Target, the HPr-like protein Crh from Paenibacillus: MEQTYTIQSELGIHVRPAKQIVEAAKKYPACSVFLEKDGKRVSVKSLVNVLTLGAKHGDTVTLITEGEQEAAVQDEIGAIFADIAGNHHAPGAGQ

Starting antibody Fv: VH: QVQLVESGGGVVQPGRSLRLSCAASGFTFSRYAMHWVRQAPGKGLEWVAVIWYNGSEKYSVDSVKGRFTISRDNSKNTLFLQMNSLRAEDTAVYYCAKPLEPFTVYPAMDVWGQGTTVTVSS VL: QSVLTQPPSVSAAPGQKVTISCSGSSSNIGIFAASWYQQLPGTAPKLLIYDNDDRPSGIPDRFSGSKSGTSTTLGITGLQTGDEADYYCGTYDLSRKIIVFGGGTKLTVL

The site combines target strand residues F34 and K40 to S43, loop residue S46, and a helical patch including L47, V48 and N49. The heavy chain meets the strands through CDR-H2 and CDR-H3, and shares the helical patch with the light chain. Numbering is sequential along each chain. All structures and binding outcomes here are computed, not measured. Each design is compared with the incumbent, the best so far.

## Design 1

Is a colleague right that heavy-chain Y106D weakens binding?

Result: No, predicted binding is stronger. In CDR-H3, the tyrosine rests against target V48 and T52. Aspartate gives up those contacts to sit against target S46 and hydrogen-bond to it, suggesting that a short polar group suits this spot better than a bulky ring. This design becomes the incumbent.

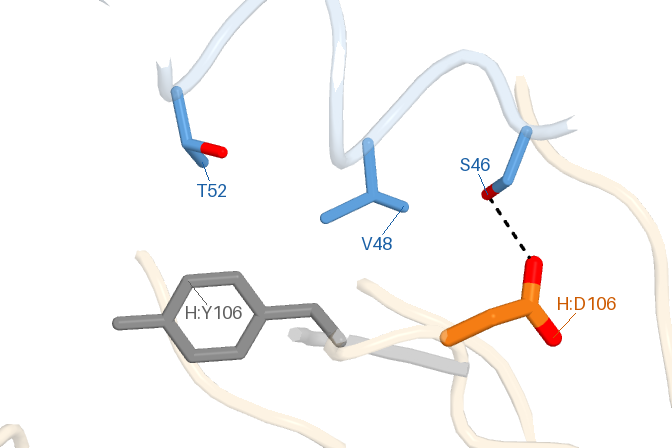
Heavy-chain Y106D beside target S46, V48 and T52, with the old side chain gray, the new one orange and target residues blue. Dashes in these pictures mark polar contacts in a single prediction; some don't hold up in repeat predictions, and the text doesn't count them.

## Design 2

What binding outcome is expected from heavy-chain P102H?

Result: Likely comparable to the incumbent, which stays. This CDR-H3 proline only grazes target S43, and histidine adds just a brush with target F34. Heavy-chain F103 loses its backbone hydrogen bond to target N49, at no evident cost.

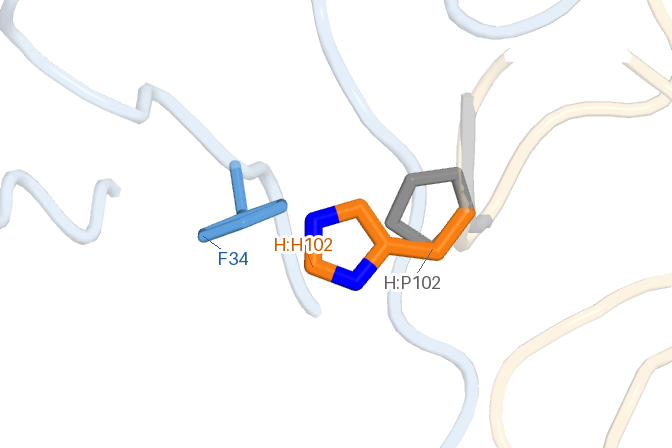
Heavy-chain P102H near target F34.

## Design 3

Does heavy-chain F103L make a tighter or a looser binder?

Result: Far looser, by prediction, so it is dropped. This CDR-H3 phenylalanine lies against target F34, R41 and V42, while its backbone hydrogen-bonds to target S43 and N49. With leucine, the complex cannot be modelled reliably. Leucine is also hydrophobic, so the ring's flat shape may be what matters.

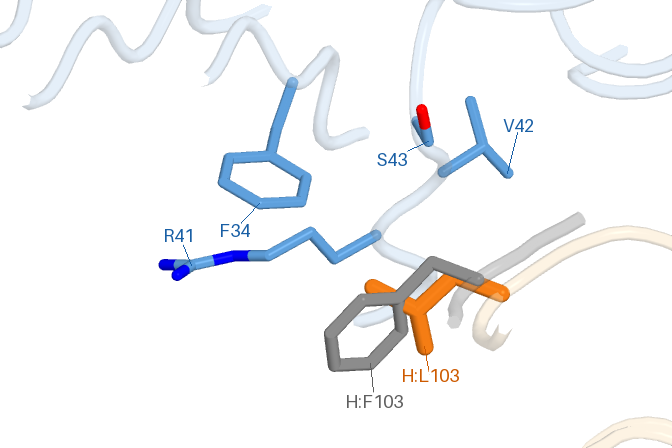
Heavy-chain F103L with target F34, R41, V42 and S43.

## Design 4

What is light-chain G30R likely to do to binding?

Result: Likely nothing, and the incumbent stands. The CDR-L1 glycine has no consistent contact, and arginine only just reaches target K19. Both side chains are positive, so there is no salt bridge to gain.

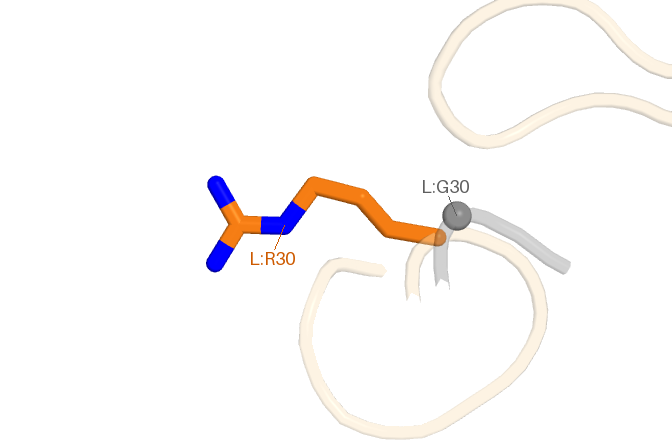
Light-chain G30R, with no target residue close enough to draw.

## Design 5

Does heavy-chain F103Y bind more poorly, as a colleague suspects?

Result: No, modelled binding is comparable. Tyrosine preserves the packing against target F34, R41 and V42 and the backbone pairing with target S43, though not the bond to target N49. The shared aromatic ring seems to do the work, with no net benefit from the hydroxyl. Phenylalanine stays.

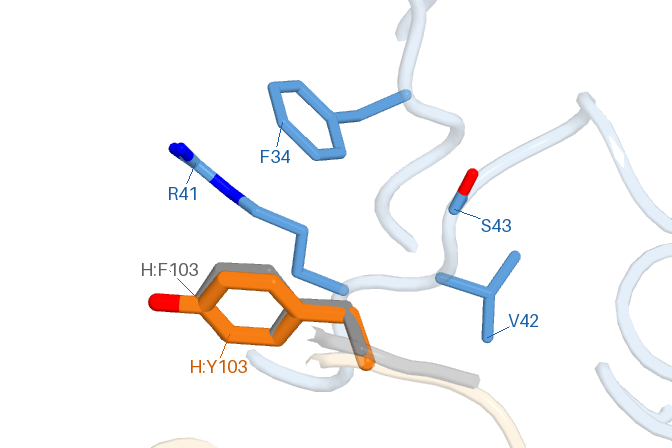
Heavy-chain F103Y with target F34, R41, V42 and S43.

## Design 6

How is heavy-chain V105T expected to compare with the incumbent?

Result: Predicted binding is about level, so the change is not kept. This CDR-H3 valine hydrogen-bonds to target N49 through its backbone, and threonine adds a side-chain bond. Heavy-chain W52 also gains contact with target N49, while heavy-chain F103 loses its bond there. These shifts may cancel, particularly as a hydroxyl must shed water to bond at an interface.

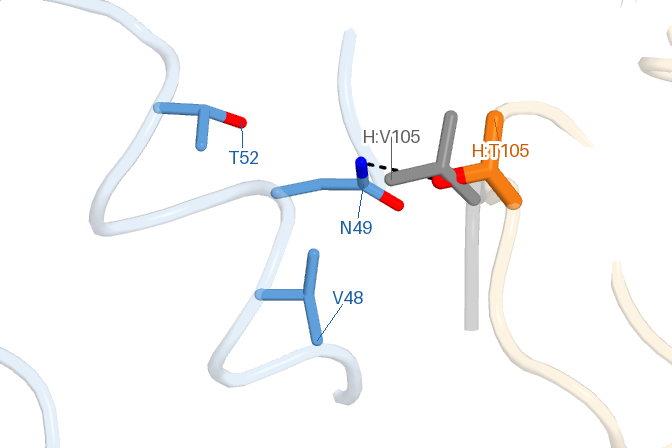
Heavy-chain V105T near target V48, N49 and T52.

## Design 7

Is binding tighter or looser with heavy-chain N54F?

Result: Looser in the prediction, and the incumbent holds. Both residues merely skim target G39 from CDR-H2. The losses appear elsewhere: heavy-chain F103 no longer packs against target R41 and V42, nor heavy-chain D106 against target S46. The bulky ring may disturb how CDR-H3 is seated.

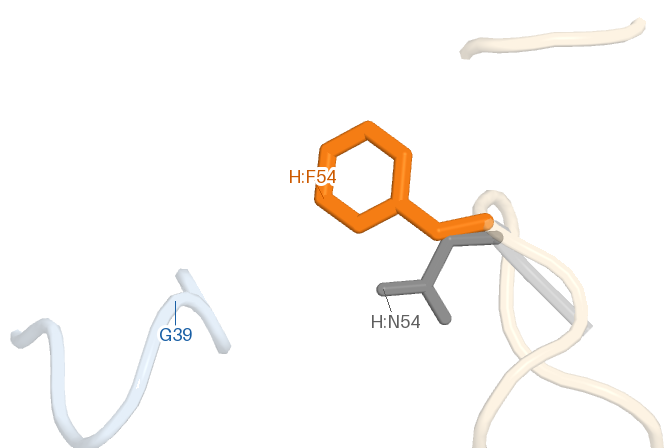
Heavy-chain N54F near target G39.

## Design 8

What is the likely effect of heavy-chain F103H?

Result: It is expected to diminish binding, and is set aside. Histidine keeps all of phenylalanine's contacts and adds a hydrogen bond to the backbone of target R41, so the contacts do not explain the decline. Its smaller, more polar ring may be a poorer match for hydrophobic target F34 and V42.

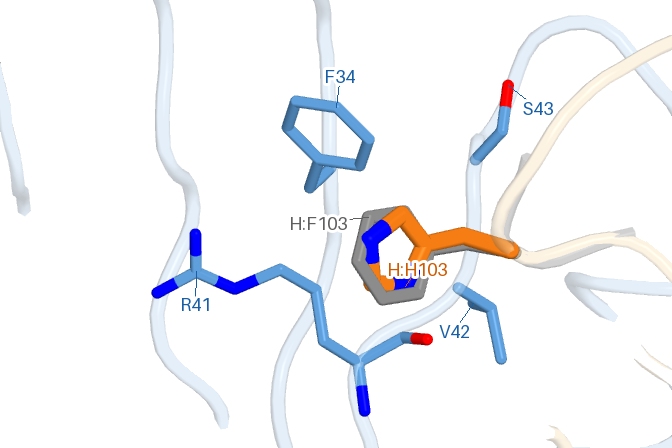
Heavy-chain F103H with target F34, R41, V42 and S43.

## Design 9

A colleague thinks heavy-chain N54T impairs binding. Is that so?

Result: No, computed binding is similar, and asparagine remains. Threonine loses the faint contact with target G39, which appears dispensable. The trouble in design 7 therefore probably comes from adding phenylalanine more than from removing asparagine.

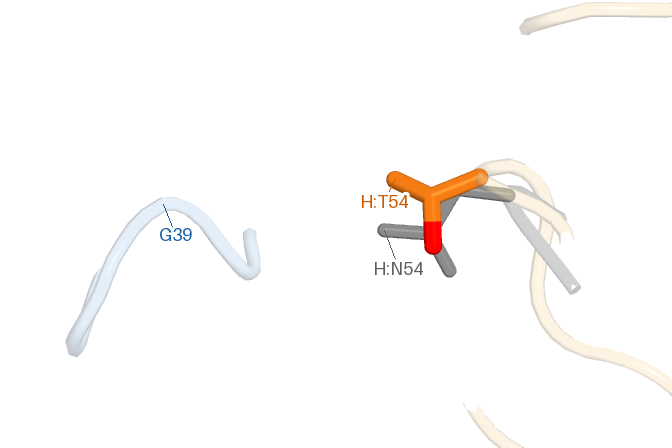
Heavy-chain N54T near target G39.

## Design 10

What outcome should be expected for heavy-chain F103V?

Result: Predicted binding is severely impaired, and the change is discarded. No dependable binding arrangement emerges, so new contacts cannot be assigned. Short, branched valine plausibly cannot cover the surface that phenylalanine spans across target F34, R41 and V42.

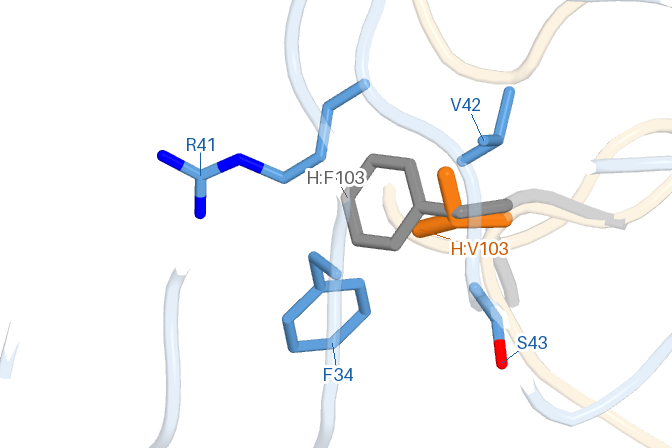
Heavy-chain F103V with target F34, R41, V42 and S43.

## Design 11

Relative to the incumbent, is heavy-chain V105I tighter or looser?

Result: Tighter, as modelled. Isoleucine keeps the backbone hydrogen bond to target N49 and, being one carbon larger, also packs against target V48. That hydrophobic contact probably supplies what threonine's extra hydrogen bond does not. Heavy-chain F103 again loses its bond to target N49. The new incumbent carries heavy-chain V105I + Y106D.

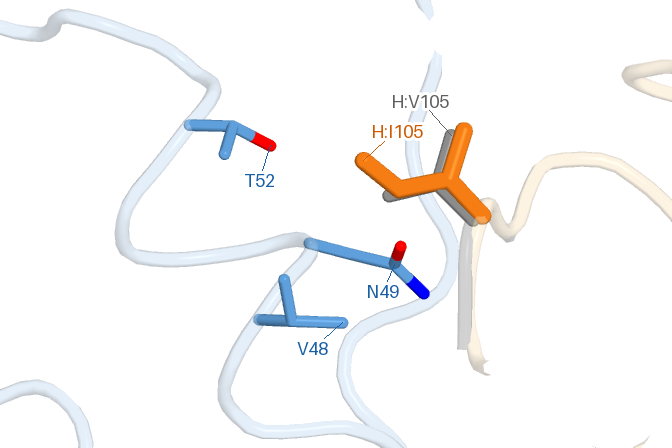
Heavy-chain V105I near target V48, N49 and T52.

## Design 12

What is heavy-chain D106Y likely to do?

Result: It is predicted to diminish binding greatly, so aspartate stays. Restoring tyrosine removes the side chain that bonds to target S46, and the antibody can no longer be placed with confidence. The starting design does accommodate tyrosine, so the ring may be harder to fit beside heavy-chain I105.

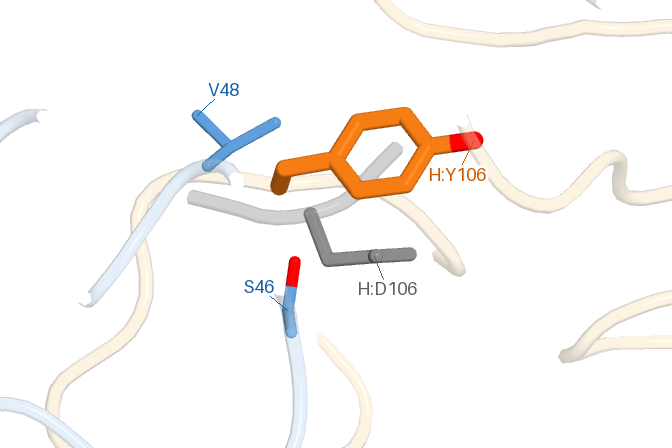
Heavy-chain D106Y near target S46 and V48.

## Design 13

Is light-chain F32E a poorer binder, as a colleague believes?

Result: Yes, far poorer by prediction, and it is not adopted. This CDR-L1 phenylalanine covers target L47, V48 and L51. Glutamate instead hydrogen-bonds to target S46 and the backbone of target V48, while heavy-chain D106 loses its own bond to that serine. The charge seems both to forfeit hydrophobic packing and to compete for an occupied partner.

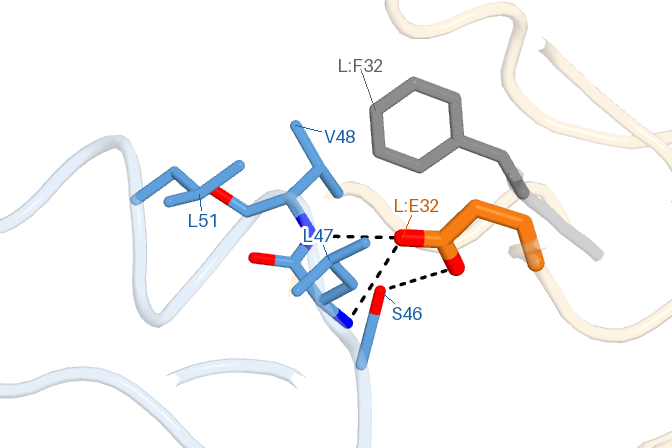
Light-chain F32E with target S46, L47, V48 and L51.

## Design 14

What is the expected outcome of light-chain F32L?

Result: Predicted binding improves, and this becomes the incumbent. Leucine retains contact with target L47 and V48 but gives up target L51, so the contacts alone do not explain the gain. A smaller side chain that remains hydrophobic may fit the helix more comfortably.

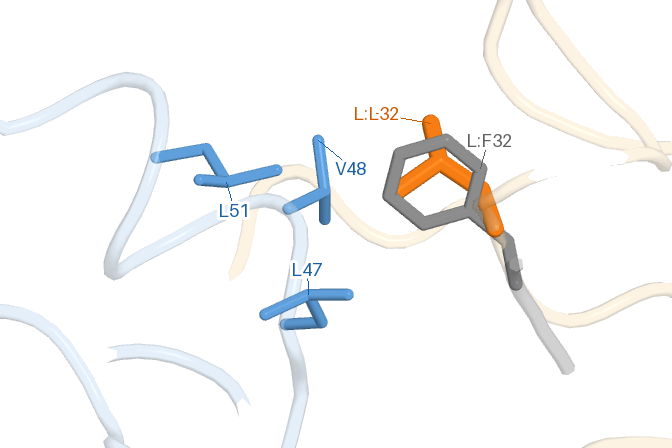
Light-chain F32L with target L47, V48 and L51.

## Design 15

On this incumbent, does heavy-chain F103L tighten or loosen binding?

Result: Modelled binding is far looser, and phenylalanine is retained. Unlike in design 3, leucine can be placed, keeping the packing against target F34, R41 and V42 and the backbone pairing with target S43. Unchanged partners cannot explain the loss, but leucine may cover them less fully than a flat ring.

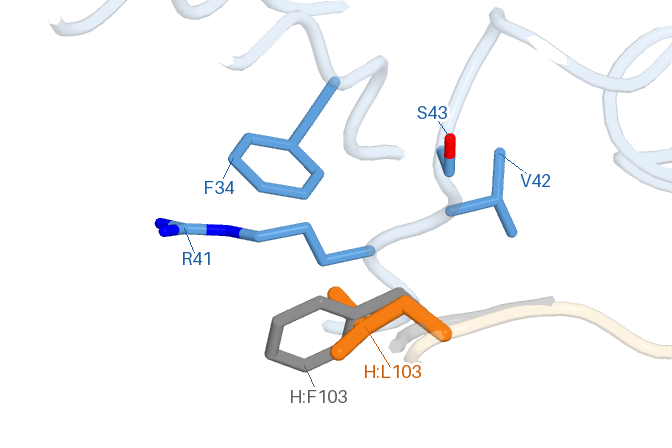
Heavy-chain F103L beside target F34, R41, V42 and S43.

## What the target wants

The best design combines heavy-chain V105I + Y106D with light-chain F32L. It ranks far above the start, and its interface is confidently predicted.

Its sequence: VH: QVQLVESGGGVVQPGRSLRLSCAASGFTFSRYAMHWVRQAPGKGLEWVAVIWYNGSEKYSVDSVKGRFTISRDNSKNTLFLQMNSLRAEDTAVYYCAKPLEPFTIDPAMDVWGQGTTVTVSS VL: QSVLTQPPSVSAAPGQKVTISCSGSSSNIGILAASWYQQLPGTAPKLLIYDNDDRPSGIPDRFSGSKSGTSTTLGITGLQTGDEADYYCGTYDLSRKIIVFGGGTKLTVL

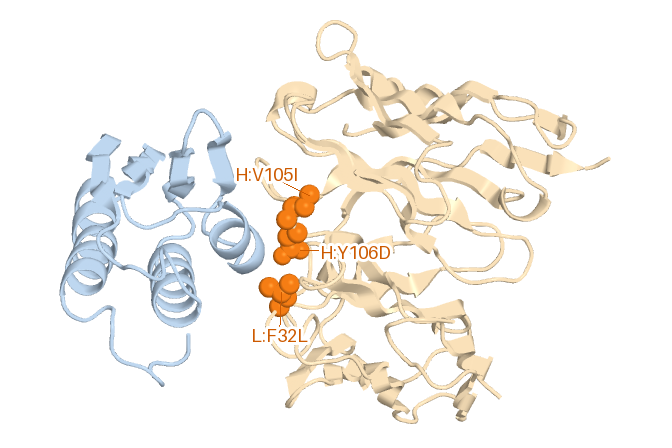
The whole final complex, with the target pale blue, the binder pale orange and side chains that differ from the start as orange spheres.

The predictions favor an interface centered on CDR-H3. Heavy-chain 103 calls for phenylalanine or tyrosine against target F34, R41 and V42. Heavy-chain 105 does best with isoleucine reaching target V48, and heavy-chain 106 with aspartate bonding to target S46. Light-chain 32 needs a hydrophobic side chain against target L47 and V48, leucine being the best tried.

Other contacts persist but are untested: salt bridges from heavy-chain E57 to target K40 and from light-chain D51 to target K26, a hydrogen bond from heavy-chain T104 to target N49, and packing by heavy-chain W52 and Y53 and light-chain Y92.

The predictions disfavor leucine, valine or histidine at heavy-chain 103, bulky rings at heavy-chain 54 and 106, and negative charge at light-chain 32. On this surface, they favor a fit in shape and polarity over simply adding hydrogen bonds.